# Mutating a nanobody against non-specific lipid-transfer protein-like 1

The target was non-specific lipid-transfer protein-like 1, from Syrphini.

Target sequence: MNSQVIIEKIMEKMQAVDPAERTIFVIYQFHFTKADGTPSKSFVFDLKDLKIYEGTTDKADGEVTIIDEDFYALVSKKMSLDEYIASGKAKMSGNVSDLKKLVEKYHI

Starting nanobody, numbered sequentially rather than by an antibody scheme: EVQLVESGGGLVQAGGSLGLSCSASGLTPIAIKMGWYRQAPGKQREFVARIKWAGITEYADTVKGRFTISRDNAKNTVYLQMNSLKPEDTAVYYCSSLYLGGLEYWGQGTLVTVSS

Predicted complex (target, then binder):
């Protein structure tokens, strides 16, 4: 499943959440790569303003690089985020403390 | 703030074709859906076509098979290719875009006139 379809499903999940129940207010930069490290697409999840952009920003609180093929398994909770990080497949920087909470809140 | 600008309207003979486009101005977030509606004089605005960000399309029965919606996400632009036009397709065509949080924007409209 390509990352664009997956992000669309996540957006539908975010649209369904009652605004009063939002608990995550950070800006995440996501980069997707192929397994060989070749860059694919990048997206900004602005959870402060509840907006998603294709591209990059200099305003991200945290930054995460994910292999395209693993994205669905991670956001559907078929693969543990902790196991993915421990495997060395993820690259992360900045404030990523809410990333598990993000997956729990908006999993598909 | 998002502004939508339609173009491509005009006069065309029945059986002809016309392409509409609509661009969102500036750096904008991903629109969950973009679409086209139309309003003929004295009638209510009606749905024509819409397209989700990842490409899933939906069409009104009256245009299915004749009209094609597409979007270029890099340009924040939605297109409506209208083929086999009929006089009953005469209307002002409005572009729309929908964002997270329920924000919806509309263009000012572009007139399409199909002469018999």
């Amino acid at each position: 499943m390509n990352s664009q379809v997956i992000i669309e499903k996540i957006m539908e999940k975010m649209q369904a959440v009652d605004p009063a129940e939002r608990t995550i207010f950070v800006i995440y930069q996501f980069h997707f790569t192929k397994a060989d490290g070749t860059p694919s697409k990048s997206f900004v999840f602005d959870l402060k303003d509840l907006k998603i952009y294709e591209g990059t920003t200099d305003k991200a609180d945290g930054e995460v690089t994910i292999i395209d093929e693993d994205f669905y398994a991670l956001v559907s909770k078929k693969m543990s985020l902790d196991e993915y990080i421990a495997s060395g497949k993820a690259k992360m920087s900045g404030n990523v403390s809410d990333l598990k909470k993000l997956v729990e809140k908006y999993h598909i | 703030e998002v502004q939508l600008v339609e173009s491509g309207g005009g006069l065309v003979q029945a059986g002809g074709s016309l392409g509409l486009s609509c661009s969102a101005s500036g750096l904008t977030p991903i629109a969950i859906k973009m679409g086209w509606y139309r309003q003929a004089p004295g009638k209510q605005r009606e749905f024509v076509a819409r397209i989700k960000w990842a490409g899933i399309t939906e069409y009104a029965d009256t245009v299915k098979g004749r009209f094609t919606i597409s979007r270029d996400n890099a340009k924040n632009t939605v297109y409506l290719q209208m083929n086999s036009l009929k006089p009953e397709d005469t209307a002002v065509y409005y572009c729309s875009s929908l964002y997270l949080g329920g924000l919806e924007y509309w263009g000012q409209g572009t007139l399409v006139t199909v002469s018999s």

Nothing was measured in a lab: every structure and every outcome here was a computed prediction.

## K52R + W53F

We began in the binder's CDR2, with the starting design as the reference. Lys52 lay against target Glu8 and formed a salt bridge with Glu12, while Trp53 rested on the target's Gln4, Ile7, Met11 and Phe43. The K52R + W53F change was predicted to be about neutral for binding, so the reference stayed.

Arg52 moved the salt bridge to target Glu8, and Phe53 covered much the same patch as tryptophan. Elsewhere, binder Asn73 gained a hydrogen bond to target Gln4, while binder Ala54 and Leu100 lost some packing. Keeping a positive charge and an aromatic ring probably preserved what mattered.

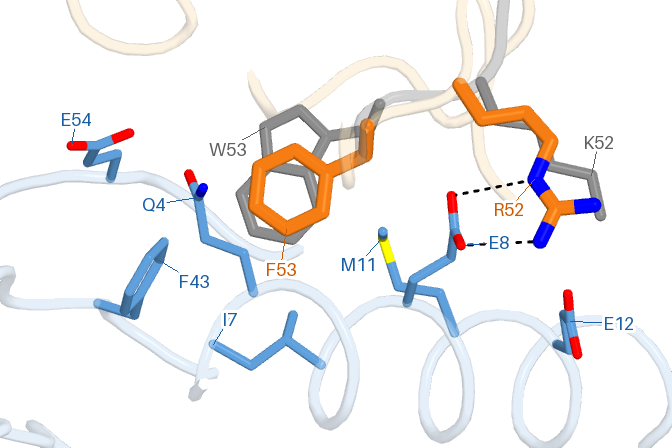
W53F and K52R near target Glu8, Met11, Glu12 and Phe43, with old side chains gray, new ones orange and target residues blue. In every panel, a dashed line is a polar contact in that particular model; a bond that most other predictions lack is treated as absent in the text.

## W53K + Y99Q

This variant replaced Trp53 on its largely hydrophobic patch, along with Tyr99 in CDR3, which only grazed target Gln15. Modelled against the target, it showed a large loss in affinity.

The binder could not be placed reliably. A charged lysine facing target Ile7, Met11 and Phe43 was a plausible cause, though Y99Q may have contributed.

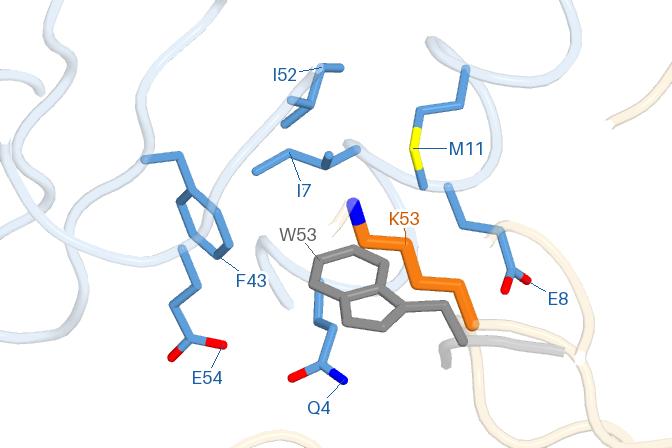
W53K laid onto the reference pose, near target Ile7, Met11 and Phe43.

## P29Y + A54Y

Pro29 in CDR1 touched target Lys51 and Tyr53 on a strand, and Ala54 in CDR2 sat against Gln4, Val5 and Glu8 on the target's helix. Tyrosines at both positions were predicted to render the binder far less potent at binding than the reference.

No dependable complex emerged. One or both rings may have been too large for the space.

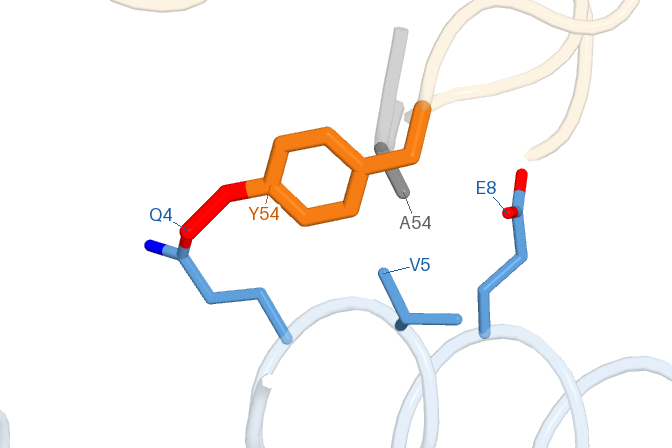
A54Y beside target Gln4, Val5 and Glu8.

## I32S + A54Y

Here the same mutation of the helix-facing Ala54 was paired with serine at Ile32, a CDR1 residue that brushed target Glu8, Met11 and Gln15. Per the model, binding moved sharply downward.

Again the binder's position was uncertain. With A54Y common to both variants, crowding at the helix became a likelier explanation, although that mutation was never tested alone.

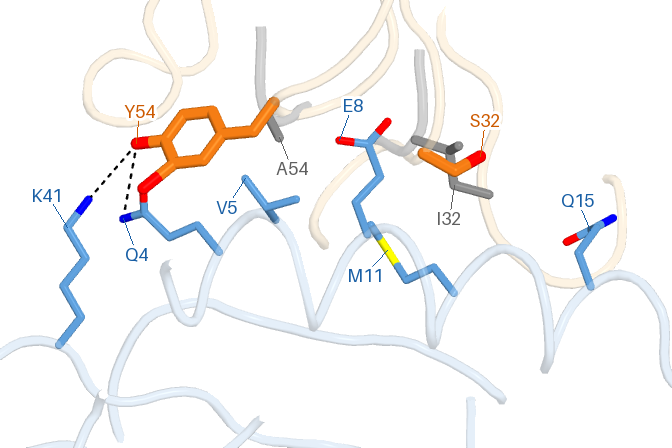
A54Y and I32S with target Val5, Glu8, Met11 and Gln15.

## A54P + G101P

Binder Ala54 and Gly101 made backbone hydrogen bonds to target Glu8 and Gln15, respectively. Introducing proline at both greatly lowered the predicted affinity.

There was no trustworthy structure to inspect. Proline lacks an amide hydrogen and restricts the backbone, so it could have disrupted either bond or bent either loop.

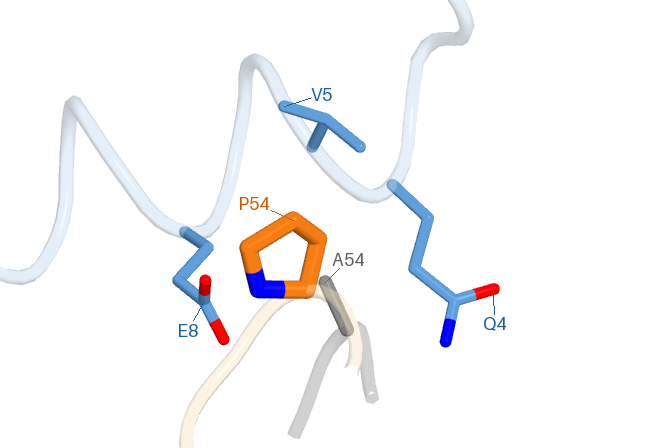
A54P laid onto the reference pose, beside target Gln4, Val5 and Glu8.

## I30R + W53K

Ile30 in CDR1 nestled among target Met11, Phe43, Ile52 and Tyr53, with a backbone-to-backbone hydrogen bond to Ile52. Binder Trp53 shared the Met11 and Phe43 contacts. For the I30R + W53K variant, expected binding was far weaker than the reference's.

The model found no convincing arrangement. Positive charges on this greasy surface would probably have had to shed water for little return.

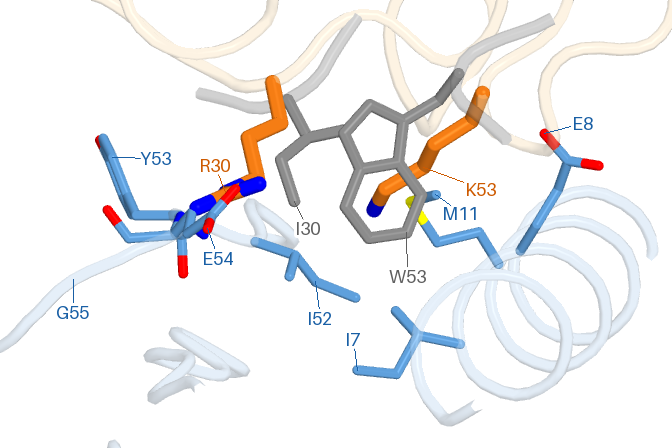
W53K and I30R laid onto the reference pose, near target Ile7, Met11, Ile52 and Tyr53.

## I30V + W53F

The same two binder residues, both touching target Met11 and Phe43, now became valine and phenylalanine. This change was computed to be roughly neutral for binding and was not carried forward.

Val30 no longer reached target Phe43 but kept the other contacts, including the backbone bond, and Phe53 still touched that target ring. The patch apparently tolerated somewhat smaller hydrophobic side chains of similar shape.

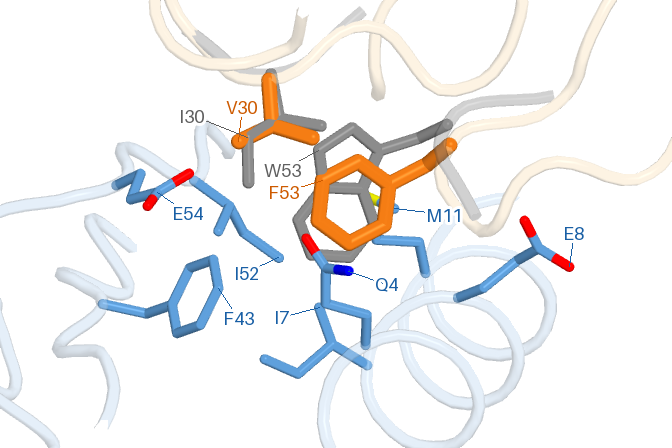
W53F and I30V among target Ile7, Met11, Phe43 and Ile52.

## K33E + A54S

Lys33 in CDR1 had no consistent target contact, whereas binder Ala54 fitted against target Gln4, Val5 and Glu8. The K33E + A54S variant showed a loss in predicted affinity.

Ser54 kept the backbone bond to target Glu8 and added a side-chain hydrogen bond, but alanine's packing disappeared, perhaps a poor trade. Glu33 made no lasting contact either, yet a charge reversal on a binder facing an acidic helix could also have mattered.

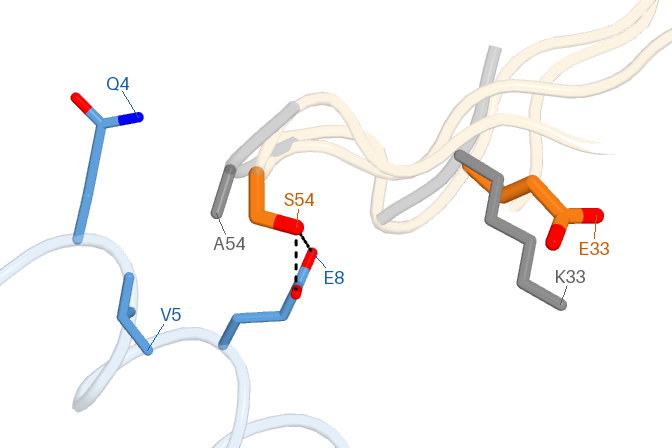
A54S and K33E, shown with target Gln4, Val5 and Glu8.

## G101R + G102N

In CDR3, Gly101 hydrogen-bonded to target Gln15 through the backbone, and Gly102 only skimmed that residue. G101R + G102N was predicted to make the nanobody a more potent binder, and this variant became the reference.

Arg101 kept the backbone bond and reached target Leu50, despite lying near the like-charged target Arg22. Asn102 settled against target Gln15 with backbone and side-chain hydrogen bonds, and binder Tyr99 gained a backbone bond there too. This fuller network likely helped, though neither mutation could be credited separately.

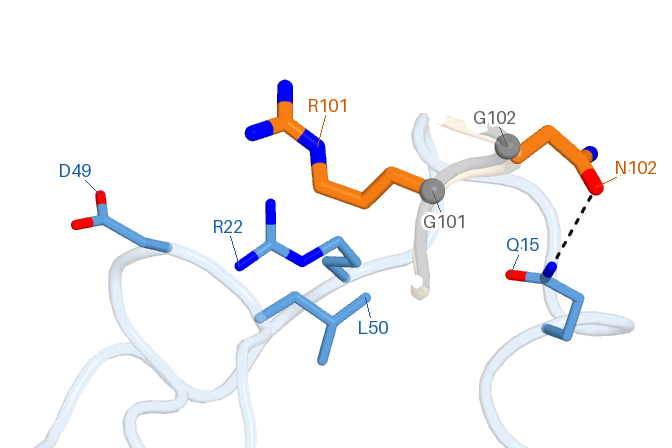
G101R and G102N near target Gln15, Arg22, Asp49 and Leu50.

## P29L + N102G

Binder Pro29, against target Lys51 and Tyr53, became leucine, while binder Asn102, bonded to target Gln15, reverted to glycine. Modelled binding fell steeply from the new reference.

The complex was too uncertain to read. The reversion removed a hydrogen-bonding side chain, and leucine may also have crowded the target's strand.

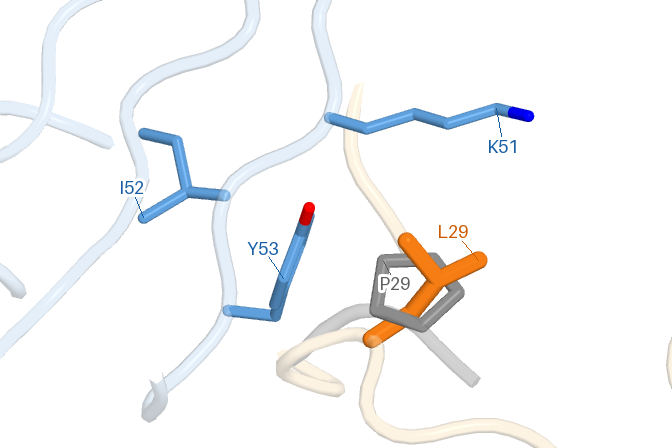
P29L beside target Lys51, Ile52 and Tyr53.

## I30L + R101S

Binder Ile30 sat between the target's Met11, Phe43, Ile52 and Tyr53, and binder Arg101 engaged target Gln15 and Leu50. Introducing I30L + R101S lowered the computed affinity a great deal.

Leu30 kept the backbone bond but lost target Tyr53, and Ser101 hardly reached target Leu50. Binder Tyr99 and Asn102 lost their backbone bonds to target Gln15. Both loops seemed to have loosened, despite new packing by binder Leu27 and Ile32.

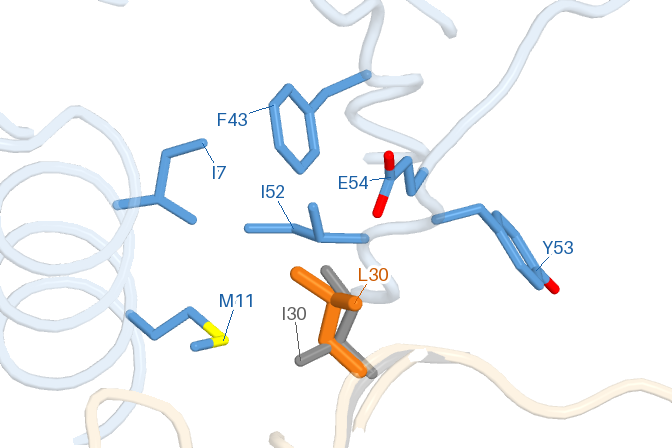
I30L among target Met11, Phe43, Ile52 and Tyr53.

## P29A + I56L

Binder Pro29 leaned on target Lys51 and Tyr53, while Ile56 in CDR2 made glancing contact with target Glu8. For the P29A + I56L variant, binding was expected to be stronger than the reference's. It became the reference, retaining G101R + G102N.

Ala29 kept target Lys51, and its neighbour Thr28 took up target Tyr53. Leu56 had no persistent contact, and binder Leu100 lost target Ile52. Removing proline may have let CDR1 settle differently, but the contacts did not clearly explain the gain.

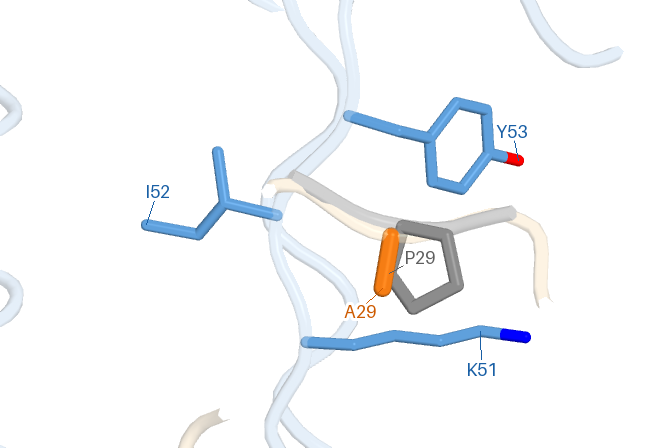
P29A beside target Lys51, Ile52 and Tyr53.

## T28R + A29L

Binder Thr28 and Ala29 now lay against target Tyr53 and Lys51, respectively. The T28R + A29L change was predicted to hurt binding badly.

Both contacts survived, Arg28 added a hydrogen bond to the backbone of target Thr56, and binder Leu100 regained target Ile52. The contacts therefore left the loss unexplained, although bulk at binder position 29 had again accompanied a drop.

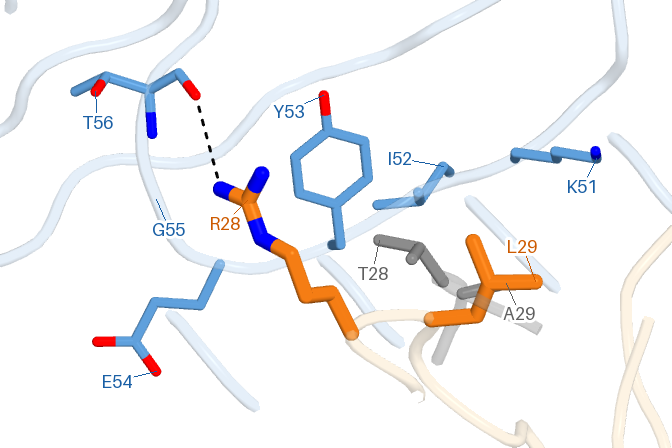
T28R and A29L along target Lys51, Tyr53 and Thr56.

## I30V + A54K

This variant shortened binder Ile30 on the hydrophobic patch and put lysine at binder Ala54, which touched target Val5 and Glu8. Against the target, the prediction was a large loss in affinity.

No reliable placement was found. Valine had been tolerated earlier, in another background, so suspicion fell on the long lysine, even with the oppositely charged target Glu8 nearby.

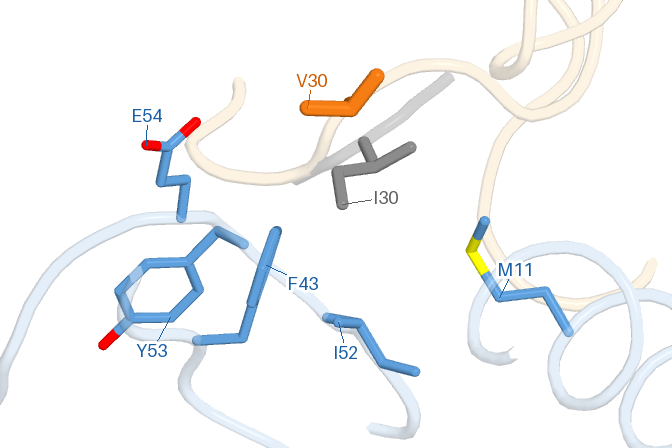
I30V laid onto the reference pose, near target Met11, Phe43 and Ile52.

## K52Q + Y99N

Binder Lys52 held the salt bridge to target Glu12, and binder Tyr99 made a backbone bond to target Gln15. The model suggested that K52Q + Y99N would render the binder far less potent at binding.

The bound arrangement was unresolved. Unlike the arginine tried earlier, glutamine could not form a salt bridge, and losing tyrosine's ring might also have unsettled CDR3.

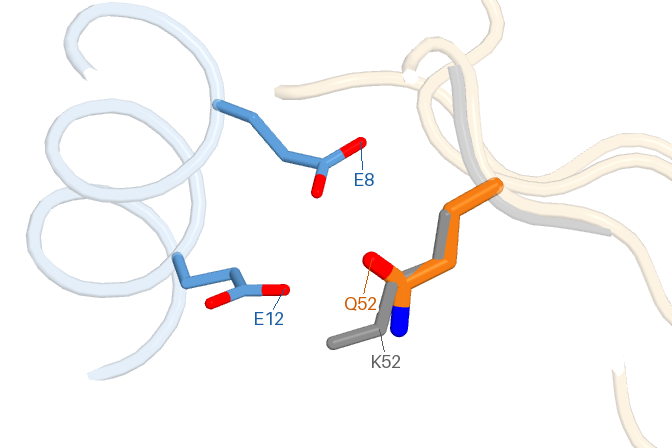
K52Q laid onto the reference pose, near target Glu8 and Glu12.

## T28I + I30V

Binder Thr28 touched target Tyr53, and binder Ile30 tied CDR1 to the same strand. After T28I + I30V, predicted binding moved far downward.

Ile28 had no stable contact, and Val30 left the hydrophobic patch for a backbone bond to target Gln15, while binder Asn102 lost its own. CDR1 appeared to have slipped. Given valine's earlier tolerance, the cause may have been Ile28, the pairing or the changed background.

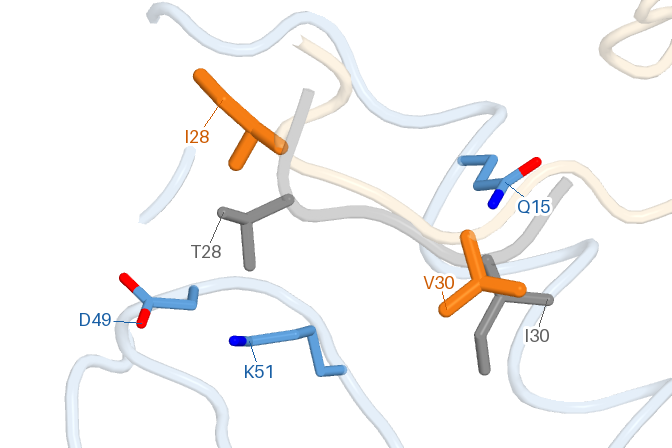
I30V and T28I near target Gln15, Asp49 and Lys51, with the reference laid onto the new pose.

## I32W + L100T

Binder Ile32 touched target Met11, and Leu100 in CDR3 filled the space among target Met11, Met14, Gln15 and Leu50. Introducing I32W + L100T cut the modelled affinity severely.

Trp32 spread over target Met11, Glu12 and Gln15 and hydrogen-bonded to Glu12, but Thr100 retained only Gln15. Binder Arg101 gained a bond to that glutamine's backbone but lost target Leu50, and binder Tyr99 and Asn102 lost their backbone bonds. Threonine may have underfilled the space, or tryptophan may have displaced CDR3.

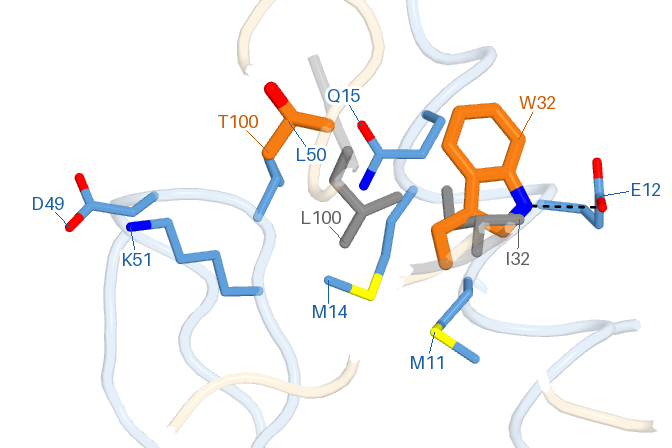
L100T and I32W with target Met11, Glu12, Met14, Gln15 and Leu50.

## A54D + N102F

Binder Ala54 adjoined target Val5 and Glu8, and binder Asn102 hydrogen-bonded to target Gln15. For the A54D + N102F variant, expected binding was much weaker than the reference's.

The model could not seat the binder with any certainty. Aspartate would have brought negative charge beside target Glu8, and phenylalanine could not replace asparagine's side-chain bond. Either might have been responsible.

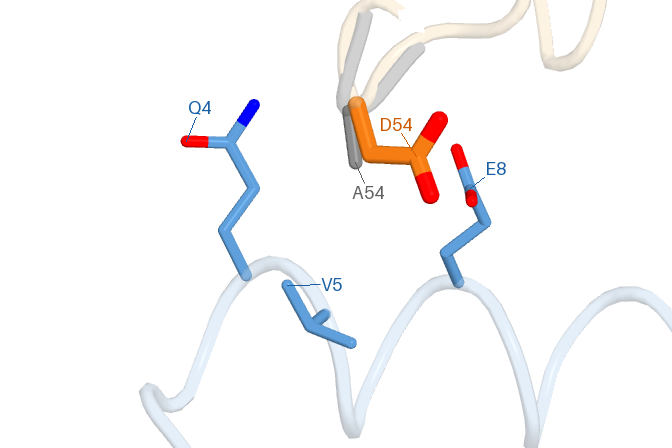
A54D laid onto the reference pose, beside target Gln4, Val5 and Glu8.

## T28Y + Y99L

Binder Thr28 rested on target Tyr53, and binder Tyr99 belonged to the network around target Gln15. The T28Y + Y99L change was computed to hurt binding greatly.

Leu99 kept the backbone bond, but the binder shifted. Tyr28 met target Pro19, and binder Ala29 lost target Lys51. Binder Ile30 gave up target Phe43 and the backbone bond to Ile52, contacting Met14, Gln15 and Leu50 instead. The larger residue at binder position 28 may have pushed CDR1 off the strand, though Y99L could not be excluded.

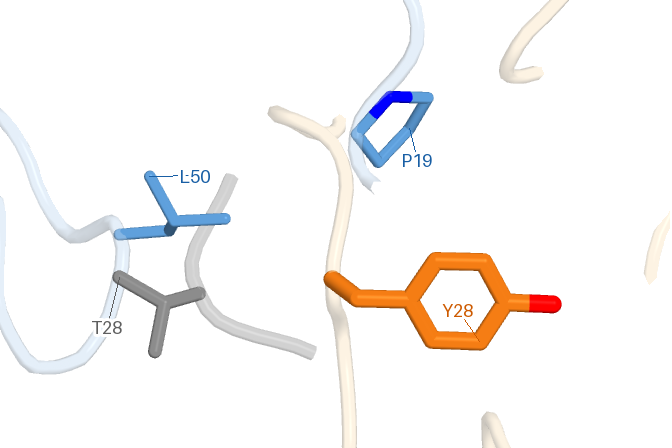
T28Y near target Pro19 and Leu50, with the reference laid onto the new pose.

## P29A + I56L + G101R + G102N

The best design carried these four mutations. Its interface was modelled with confidence, and it was predicted to bind far better than the starting nanobody.

Final sequence: EVQLVESGGGLVQAGGSLGLSCSASGLTAIAIKMGWYRQAPGKQREFVARIKWAGLTEYADTVKGRFTISRDNAKNTVYLQMNSLKPEDTAVYYCSSLYLRNLEYWGQGTLVTVSS

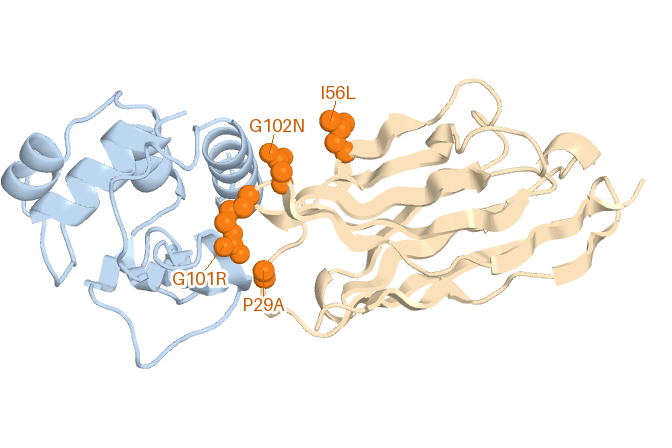
The final complex, with the target pale blue, the binder pale orange and the side chains from P29A + I56L + G101R + G102N as orange spheres.

So what did this target want? Mutations always came in pairs, so preferences at single positions remained inferences. The predictions favored hydrophobic cover where the target's helix met its strands: isoleucine at binder position 30, with its backbone bonded to target Ile52, an aromatic ring at binder position 53, and leucine at 100. Phenylalanine served about as well as tryptophan at 53, whereas valine at 30 was tolerated in only one pairing.

Around that core, they favored alanine at binder position 54, a positive charge at 52 facing target Glu8 or Glu12, and a CDR3 that held target Gln15 through binder Tyr99, Arg101 and Asn102. Small residues, threonine and alanine, suited binder positions 28 and 29 beside the strand.

They disfavored variants with charge in the hydrophobic core, bulk at binder positions 28 or 29, any tested replacement of binder Ala54, or a weakened network around target Gln15. An extra hydrogen bond did not by itself signal better predicted binding.